A methionine on one of the target's strands lies where two helices of the starting binder come to rest, with aromatic side chains to one side and charged ones to another. The target is a DUF5619 domain-containing protein from Thiothrix, possibly a single domain of it, and the binder is a 93-residue minibinder.

Target sequence: MKETNPLPSEFVCKLRSEPDYSGITIIEIEQETPIQDFNAAKQLADNKAEALLESAMLLAFHDGDKGFDSPQHGDECHAGSPIPAYIDYALSHGATLKIDIDKGRFIFFYLAV

Starting binder: QISEDEKERLKFYIQILINMIRFFIYMQGGSSPELNELLEEVKNAKSKKDLMKALEKFLAILEERLEEDEDDEQIRSEMRQARKLLYKIRYRR

Predicted starting complex, target first:
């Protein structure tokens, strides 16, 4: 149970050891043959997101092949967190859908708009 | 003038557009002077109007790329997302 202080509220962050996916739809997609690459994964994820959400906007992604995440970050509350920055960004900005392709190889977070 | 809540929303939209442009650069394997200038324009946006102008420039870049490869579904998807963002900025504040 936490209460934000006026000025240091952004300075006193709620650090979690694991992501809180409450209220988020999680879709795990695993193909018999691993998906070709990030671009193919992104296209699959976008198509799935459009099918599940009336209007979807991509908030964040993880490219496991190249070790690249977007966004990489500027959020004050992420410093010192064990949760990857892109996950914190997506969750703090209202993500409602997480699409996980090939067991975390490619991960996409979407906002319903 | 704009409230503190509106300033925070603007910062959020700026980050989303930066992310979309960097994602596009990532997908195509590199940047260009045009995309570098656009990124700086977005980073320096101070109003919804500035951001909408930058977003329209991004859409124009995507349209040019689609003319080079009409069957590029990744470009079409990026255009749809960019248009959704433009609508959201225009009509939701």
């Amino acid at each position: 149970m936490k209460e934000t202080n006026p000025l240091p509220s952004e300075f006193v962050c709620k650090l979690r050891s694991e992501p809180d996916y409450s209220g988020i739809t999680i879709i795990e997609i695993e193909q018999e043959t691993p998906i070709q690459d990030f671009n193919a994964a992104k296209q699959l994820a976008d198509n799935k997101a459009e099918a599940l959400l009336e209007s979807a906007m991509l908030l964040a992604f993880h490219d496991g092949d190249k070790g690249f995440d977007s966004p990489q970050h500027g959020d004050e509350c992420h410093a010192g967190s064990p949760i990857p920055a892109y996950i914190d960004y997506a969750l703090s900005h209202g993500a409602t859908l997480k699409i996980d392709i090939d067991k975390g190889r490619f991960i996409f977070f979407y906002l319903a708009v | 003038q704009i409230s503190e809540d509106e300033k925070e929303r603007l910062k959020f939209y700026i980050q989303i557009l930066i992310n979309m442009i960097r994602f596009f650069i990532y997908m195509q394997g590199g940047s260009s002077p045009e995309l570098n200038e656009l990124l700086e324009e977005v980073k320096n946006a101070k109003s919804k109007k500035d951001l909408m102008k930058a977003l329209e420039k991004f859409l124009a870049i995507l349209e040019e790329r689609l003319e080079e490869d009409e069957d590029d579904e990744q470009i079409r998807s990026e255009m749809r997302q960019a248009r959704k963002l433009l609508y959201k900025i225009r009509y939701r504040r």

That methionine is the target's Met57, touched by Ile16 from the binder's helix 1 and Leu85 from its helix 4. Every structure here is computed, and every change in binding is a model's judgement of the interface, with nothing measured. Edits are always to the binder, and each variant is compared with the template, the best design so far.

## Variant 1

Asn19Gly, Tyr26Trp and Met27Asn alter helix 1, and Gln81Leu alters helix 4. Tyr26 lies against the target's Phe38 and Phe68 and hydrogen-bonds to its Asp63. Asn19 grazes the target's Leu59, Met27 its Phe38 and Asn39, and Gln81 bonds to its Leu58 backbone. How would you rate the set: helps, hurts or neutral?

Result: It hurts predicted binding. No reliable pose emerges, so contacts cannot tell us which edit matters.

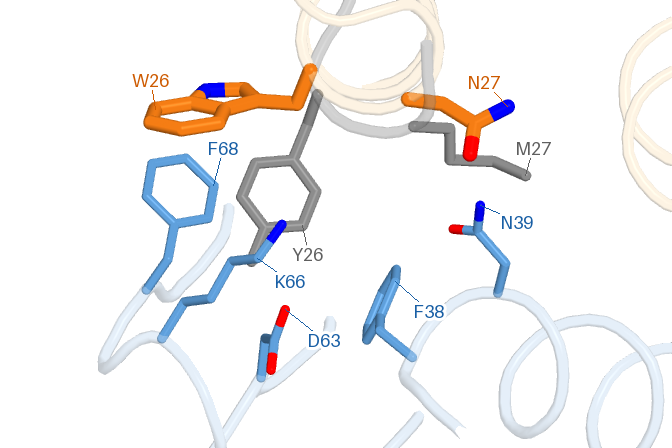
Tyr26Trp and Met27Asn laid onto the template's pose near target Phe38, Asn39, Asp63 and Phe68, with old side chains gray, new ones orange and target residues blue. The close-ups each come from a single predicted structure, whose polar contacts are dashed; some don't hold up in repeat predictions, and the text doesn't count them.

## Variant 2

On helix 1, Asn19Gln lengthens the amide that grazes the target's Leu59, and Phe23Met replaces a ring resting on its Phe61. What does this do to the strength of the complex?

Result: It strengthens the modelled complex greatly, and this becomes the template. Gln19 hydrogen-bonds to the target's Leu59 backbone and Ser70, while Met23 fits among its Phe38, Lys42, Leu58 and Phe61. Longer reach and greater flexibility probably help, though we cannot divide the credit.

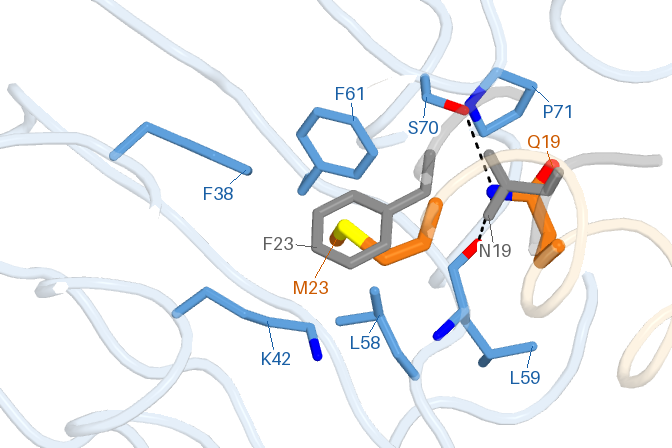
Phe23Met and Asn19Gln with target Phe38, Leu58, Leu59, Phe61 and Ser70.

## Variant 3

Phe12Tyr and Gln15Thr come earlier in helix 1. In this template Phe12 sits against the target's Leu111 and Val113, and Gln15 brushes its Tyr89. Is the variant predicted to bind more strongly?

Result: No, it appears to bind far more weakly. Tyr12 meets the target's His93, Thr15 finds no lasting partner, and the binder shifts. Gln19 loses both hydrogen bonds, which may explain the cost.

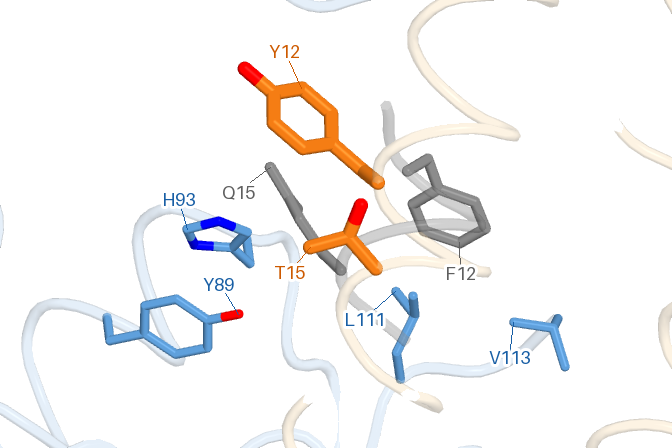
Phe12Tyr and Gln15Thr with target Tyr89, His93, Leu111 and Val113.

## Variant 4

Gln15Glu adds a charge beside the target's Tyr89, and Arg22Lys shortens a helix 1 residue that skims its Ser70 and Pro71. Is the pair harmful or helpful?

Result: Harmful, the prediction suggests. Glu15 gains a hydrogen bond to the target's His93, while Lys22 has no stable contact. Arginine's light touch may matter, but the contacts give no clear explanation.

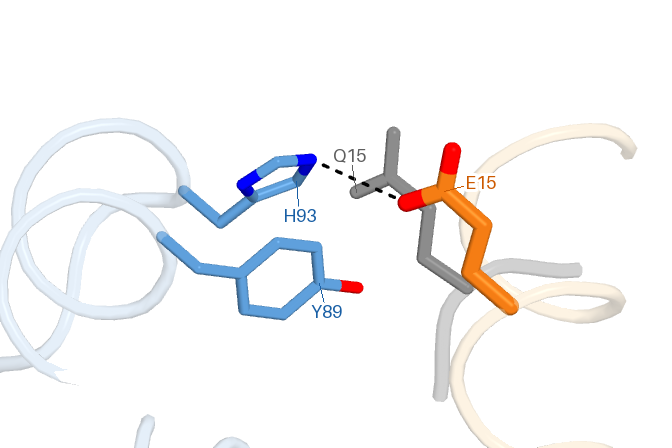
Gln15Glu with target Tyr89 and His93.

## Variant 5

Arg22Lys returns with Gln81Arg, Lys88Tyr and Arg92His. On helix 4, Gln81 now hydrogen-bonds to the target's Glu50, and Lys88 lies along its Val113, bonding to the backbone. Arg92, in a loop, has no regular partner. Does this favour binding or disfavour it?

Result: It disfavours predicted binding. Arg81 forms salt bridges with the target's Asp46 and Glu50 but approaches its positive Lys42. Tyr88 still touches that valine without the bond, and Lys22 and His92 stay unengaged. Repulsion and the lost bond could outweigh the new bridges.

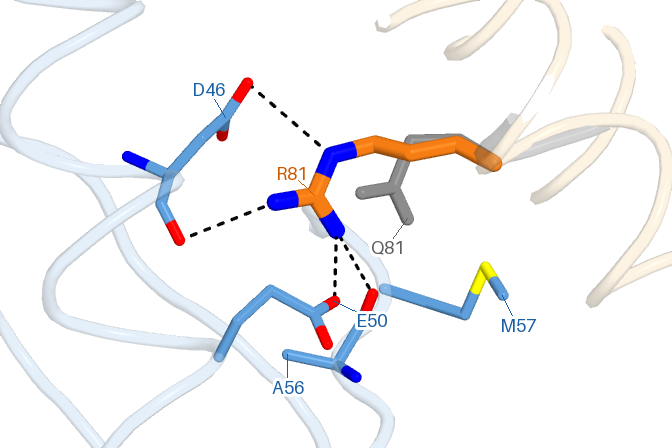
Gln81Arg with target Asp46, Glu50, Ala56 and Met57.

## Variant 6

Ile16Tyr, Met27Asn, Glu78Gln and Lys88Tyr span both helices. Ile16 touches the target's Met57, and Met27 now covers its Phe38, Asn39 and Lys42. Glu78 forms a salt bridge with that lysine, and Lys88 holds the target's Val113. Do these edits help, hurt or change nothing?

Result: They hurt badly in the prediction, and the model cannot place the binder with confidence. Crowding at position 16 or the removed charges are plausible causes.

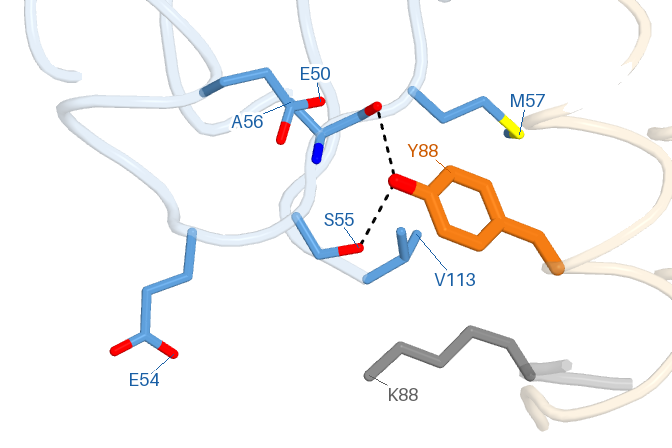
Lys88Tyr with target Ser55, Ala56, Met57 and Val113.

## Variant 7

Ile16Val trims one carbon from the side chain against the target's Met57. Lys88Thr shortens the one bonded to its Val113 backbone. What happens to the strength of the complex?

Result: It is predicted to weaken greatly. Val16 keeps its partner, but Thr88 only skims the target's Met57, and the binder's Met23 leaves the target's Leu58. Threonine is presumably too short to replace lysine's bond.

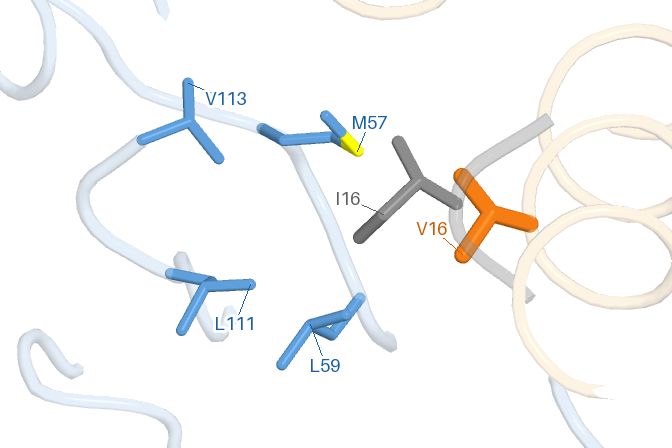
Ile16Val with target Met57, Leu59, Leu111 and Val113.

## Variant 8

Now take Ile16Leu, Tyr26Leu, Met27His and Arg92Met. Ile16 meets the target's Met57, Tyr26 its Phe38, Phe61, Asp63 and Phe68, and Met27 its Phe38, Asn39 and Lys42. Arg92 is free. Should we expect stronger binding?

Result: No, predicted binding is much weaker, with no trustworthy pose. Leucine lacks tyrosine's ring and hydroxyl, a reasonable suspect among the four edits.

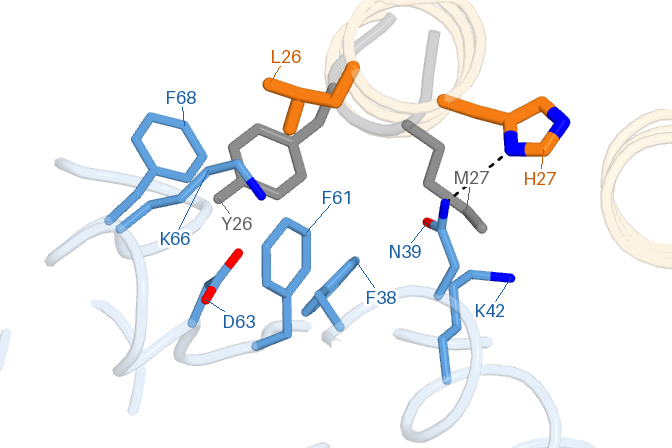
Tyr26Leu and Met27His with target Phe38, Lys42, Phe61, Asp63 and Phe68.

## Variant 9

Ile16Val, beside the target's Met57, now comes with Lys84Leu on helix 4, where lysine forms a salt bridge with the target's Glu50. Harmful or helpful?

Result: Harmful, by the model's estimate. Leu84 trades the bridge for contact with the target's Ser55 and Val113, perhaps a poor exchange. Val16 still touches the methionine, but Met23 again leaves the target's Leu58, so the valine may contribute too.

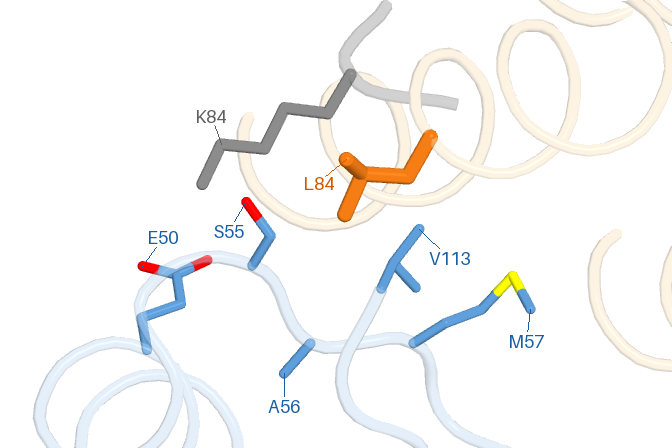
Lys84Leu with target Glu50, Ser55 and Val113.

## Variant 10

Gln19Met, Tyr26Phe, Met27Ile and Arg92Leu make the binder more hydrophobic. Gln19 bonds to the target's Leu59 and Ser70, and Tyr26 to its Asp63. Met27 covers the target's Phe38, Asn39 and Lys42, while Arg92 has no partner. Is binding favoured or disfavoured?

Result: It is strongly disfavoured in the prediction. Met19 rests on the target's Phe61, Phe26 stays by its Phe38 and Phe68, Ile27 touches its Asn39, and Leu92 remains free. The hydrogen bonds from positions 19 and 26 are gone, and packing apparently cannot replace them.

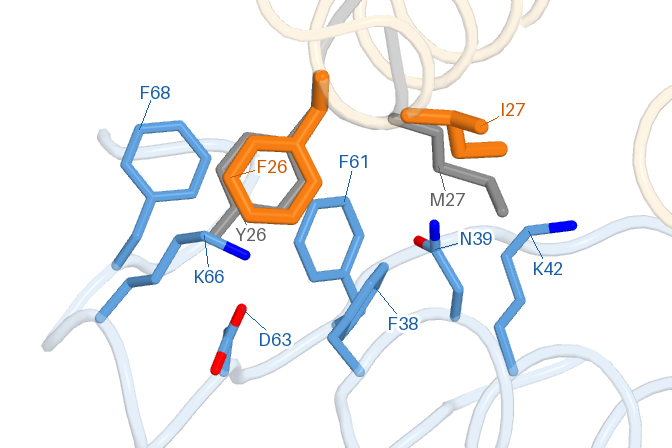
Tyr26Phe and Met27Ile with target Phe38, Asn39, Asp63 and Phe68.

## Variant 11

Gln74Tyr and Leu85Ile both sit on helix 4. Gln74 hydrogen-bonds to the target's Asn39, and Leu85 lightly touches its Met57 and Val113. Your rating: helps, hurts or neutral?

Result: The pair hurts predicted binding considerably. Tyr74 leans on the target's Asn39 without bonding, and Ile85 presses against its Met57. The bulky ring or isoleucine's branching may fit poorly, though the contacts hardly explain so large a drop.

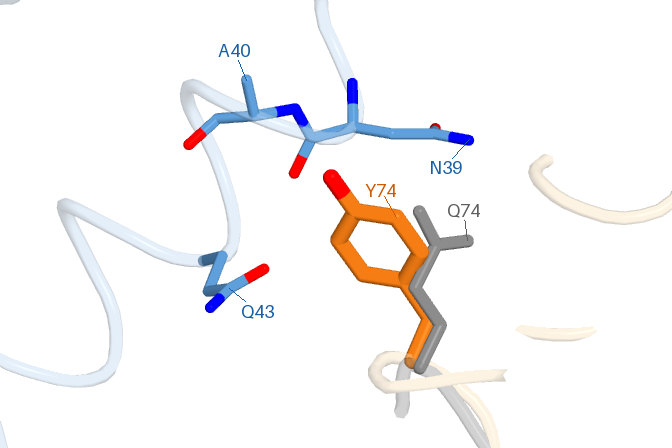
Gln74Tyr with target Asn39, Ala40 and Gln43.

## Variant 12

Met27Ile changes the residue over the target's Phe38, Asn39 and Lys42, and Gln81Ser shrinks the one bonded to its Glu50. What do they do to the complex's strength?

Result: They strengthen it in the prediction, giving a new template. Ile27 rests on the target's Lys42, and Ser81 just reaches its Met57. Elsewhere Phe12 moves from the target's Leu111 to His93, Gln15 gains a backbone hydrogen bond with its Tyr89, and Gln19 meets its Pro71, while Met23 gives up its Phe38 and Lys42. Perhaps the compact side chains let helix 1 settle differently.

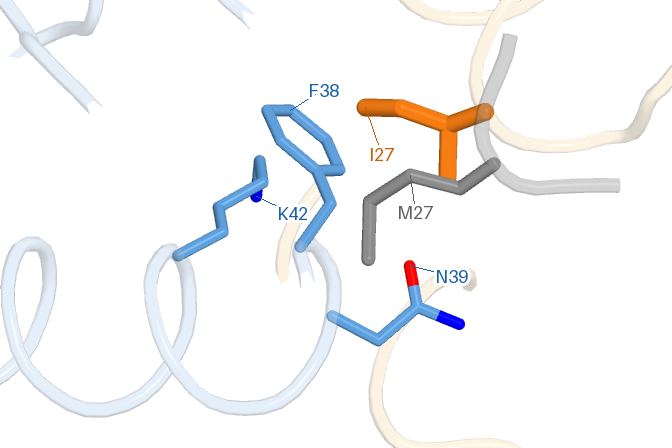
Met27Ile with target Phe38, Asn39 and Lys42.

## Variant 13

Phe12His and Gln15Glu change two residues against the target's His93. Gln15 hydrogen-bonds to it and also has the backbone bond with the target's Tyr89. Is this variant predicted to bind more strongly?

Result: No, it appears to bind more weakly. Both new residues keep the old contacts, which leaves the loss unexplained. Histidine's smaller, more polar ring may simply pack less well.

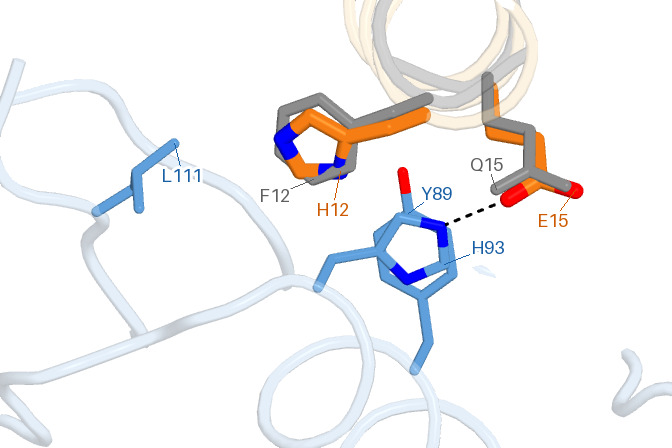
Gln15Glu and Phe12His with target Tyr89, His93 and Leu111.

## Variant 14

Gln19Leu replaces an amide bonded to the target's Leu59 and Ser70 and nestled against its Pro71 and Tyr89. Arg92Ile changes the free loop residue. Harmful or helpful?

Result: Very harmful, according to the model. Leu19 touches only the target's Leu59, Ile92 finds no partner, and Met23 slips off the target's Leu58 and Leu59. Leucine's side chain cannot hydrogen-bond, so position 19 is the likelier cause.

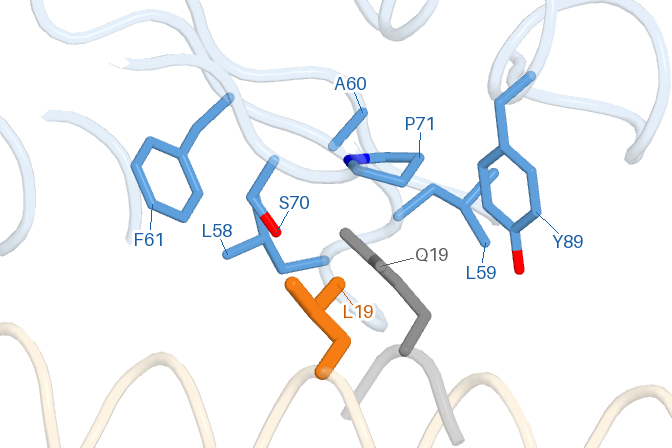
Gln19Leu with target Leu59, Ser70, Pro71 and Tyr89.

## Variant 15

Gln15Glu comes with Gln74Ser, Met79Leu and Tyr87Arg on helix 4. Gln15 bonds with the target's Tyr89 and His93, and Gln74 now only brushes its Asn39 and Lys42. Met79 and Tyr87 make no lasting contact. Do these edits favour binding or disfavour it?

Result: They favour predicted binding, and all four enter the template. Glu15 keeps both bonds, and the other three stay clear of the target. Contacts do not explain the gain, and since Gln15Glu also appears in two weaker variants, we cannot credit it alone.

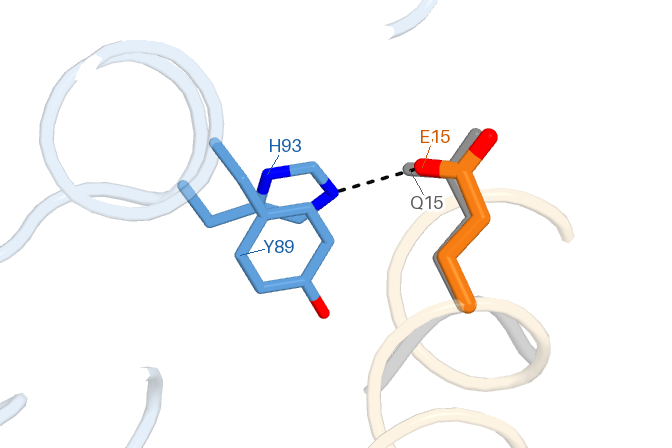
Gln15Glu with target Tyr89 and His93.

## Variant 16

Met20Ala shortens a helix 1 residue lying on the target's Met57, and Ile27Glu puts an acid where isoleucine meets its Lys42. Rate the pair: helps, hurts or neutral?

Result: It hurts in the prediction. Glu27 forms a salt bridge with that lysine and a backbone bond with the target's Asn39, but Ala20 loses contact, and Phe12 and Ile16 leave the target's His93. The lost packing probably outweighs the new bridge.

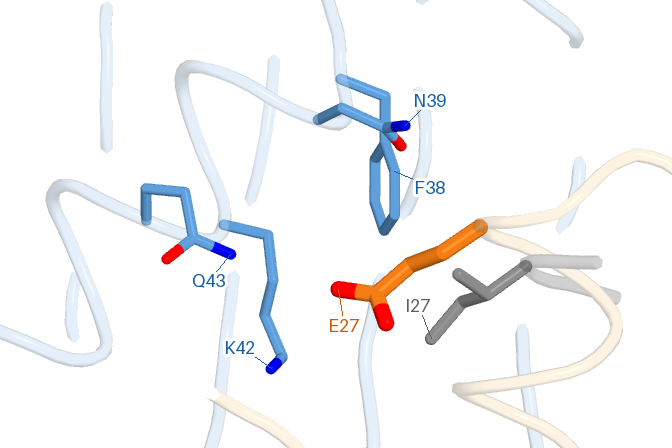
Ile27Glu with target Phe38, Asn39, Lys42 and Gln43.

## Variant 17

Ala54Leu changes a helix 3 residue with no target contact, and Ser81Asn enlarges one grazing the target's Met57. What happens to the strength of the complex?

Result: It weakens sharply in the model. Leu54 stays unengaged, Asn81 only brushes the target's Asp46 and Met57, and Glu15 loses its bonds with the target's Tyr89 and His93. Extra bulk, at the interface or within the binder, may disturb how helix 1 sits.

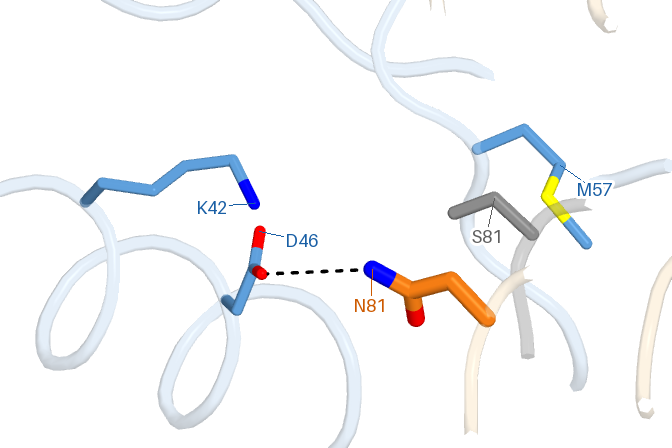
Ser81Asn with target Lys42, Asp46 and Met57.

## What the target wants

The best design is variant 15, with a confidently modelled interface and predicted binding far better than the start's. It carries Gln15Glu, Asn19Gln, Phe23Met, Met27Ile, Gln74Ser, Met79Leu, Gln81Ser and Tyr87Arg.

Final binder: QISEDEKERLKFYIEILIQMIRMFIYIQGGSSPELNELLEEVKNAKSKKDLMKALEKFLAILEERLEEDEDDESIRSELRSARKLLRKIRYRR

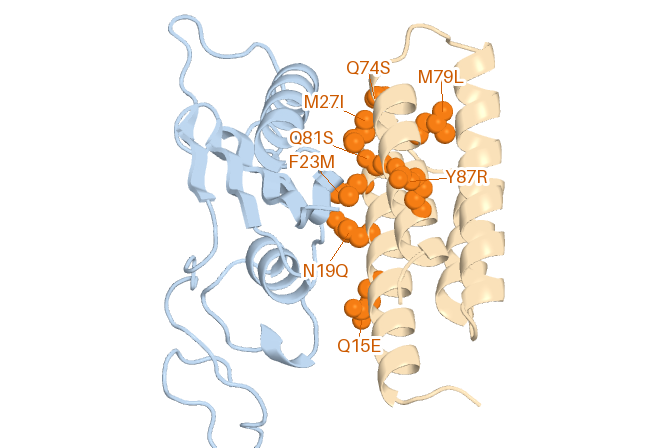
The whole final complex, with the target pale blue, the binder pale orange and side chains that differ from the start as orange spheres.

Because edits always come in groups, each preference is an inference. On helix 1, the predictions favour two polar anchors: Gln19, bonding to the target's Leu59 backbone and Ser70, and Tyr26, bonding to its Asp63 amid aromatic rings. Around them they favour hydrophobic side chains, with Phe12 and Ile16 on the target's His93, Met20 on its Met57, flexible Met23 across its Leu58, Leu59 and Phe61, and Ile27 on its Lys42. Position 15 bonds to the target's His93 as either glutamine or glutamate.

On helix 4, they favour Ser77 bonding to the target's Lys42 and Asp46, a small serine at 81, positive Lys84 opposite its Glu50, and Leu85 on its Met57.

They argue against removing the hydrogen-bonding groups at 19 and 26, shrinking Ile16 or Met20, enlarging Ser81, or replacing Lys84 or Lys88. On this surface, a new salt bridge does not by itself ensure stronger predicted binding.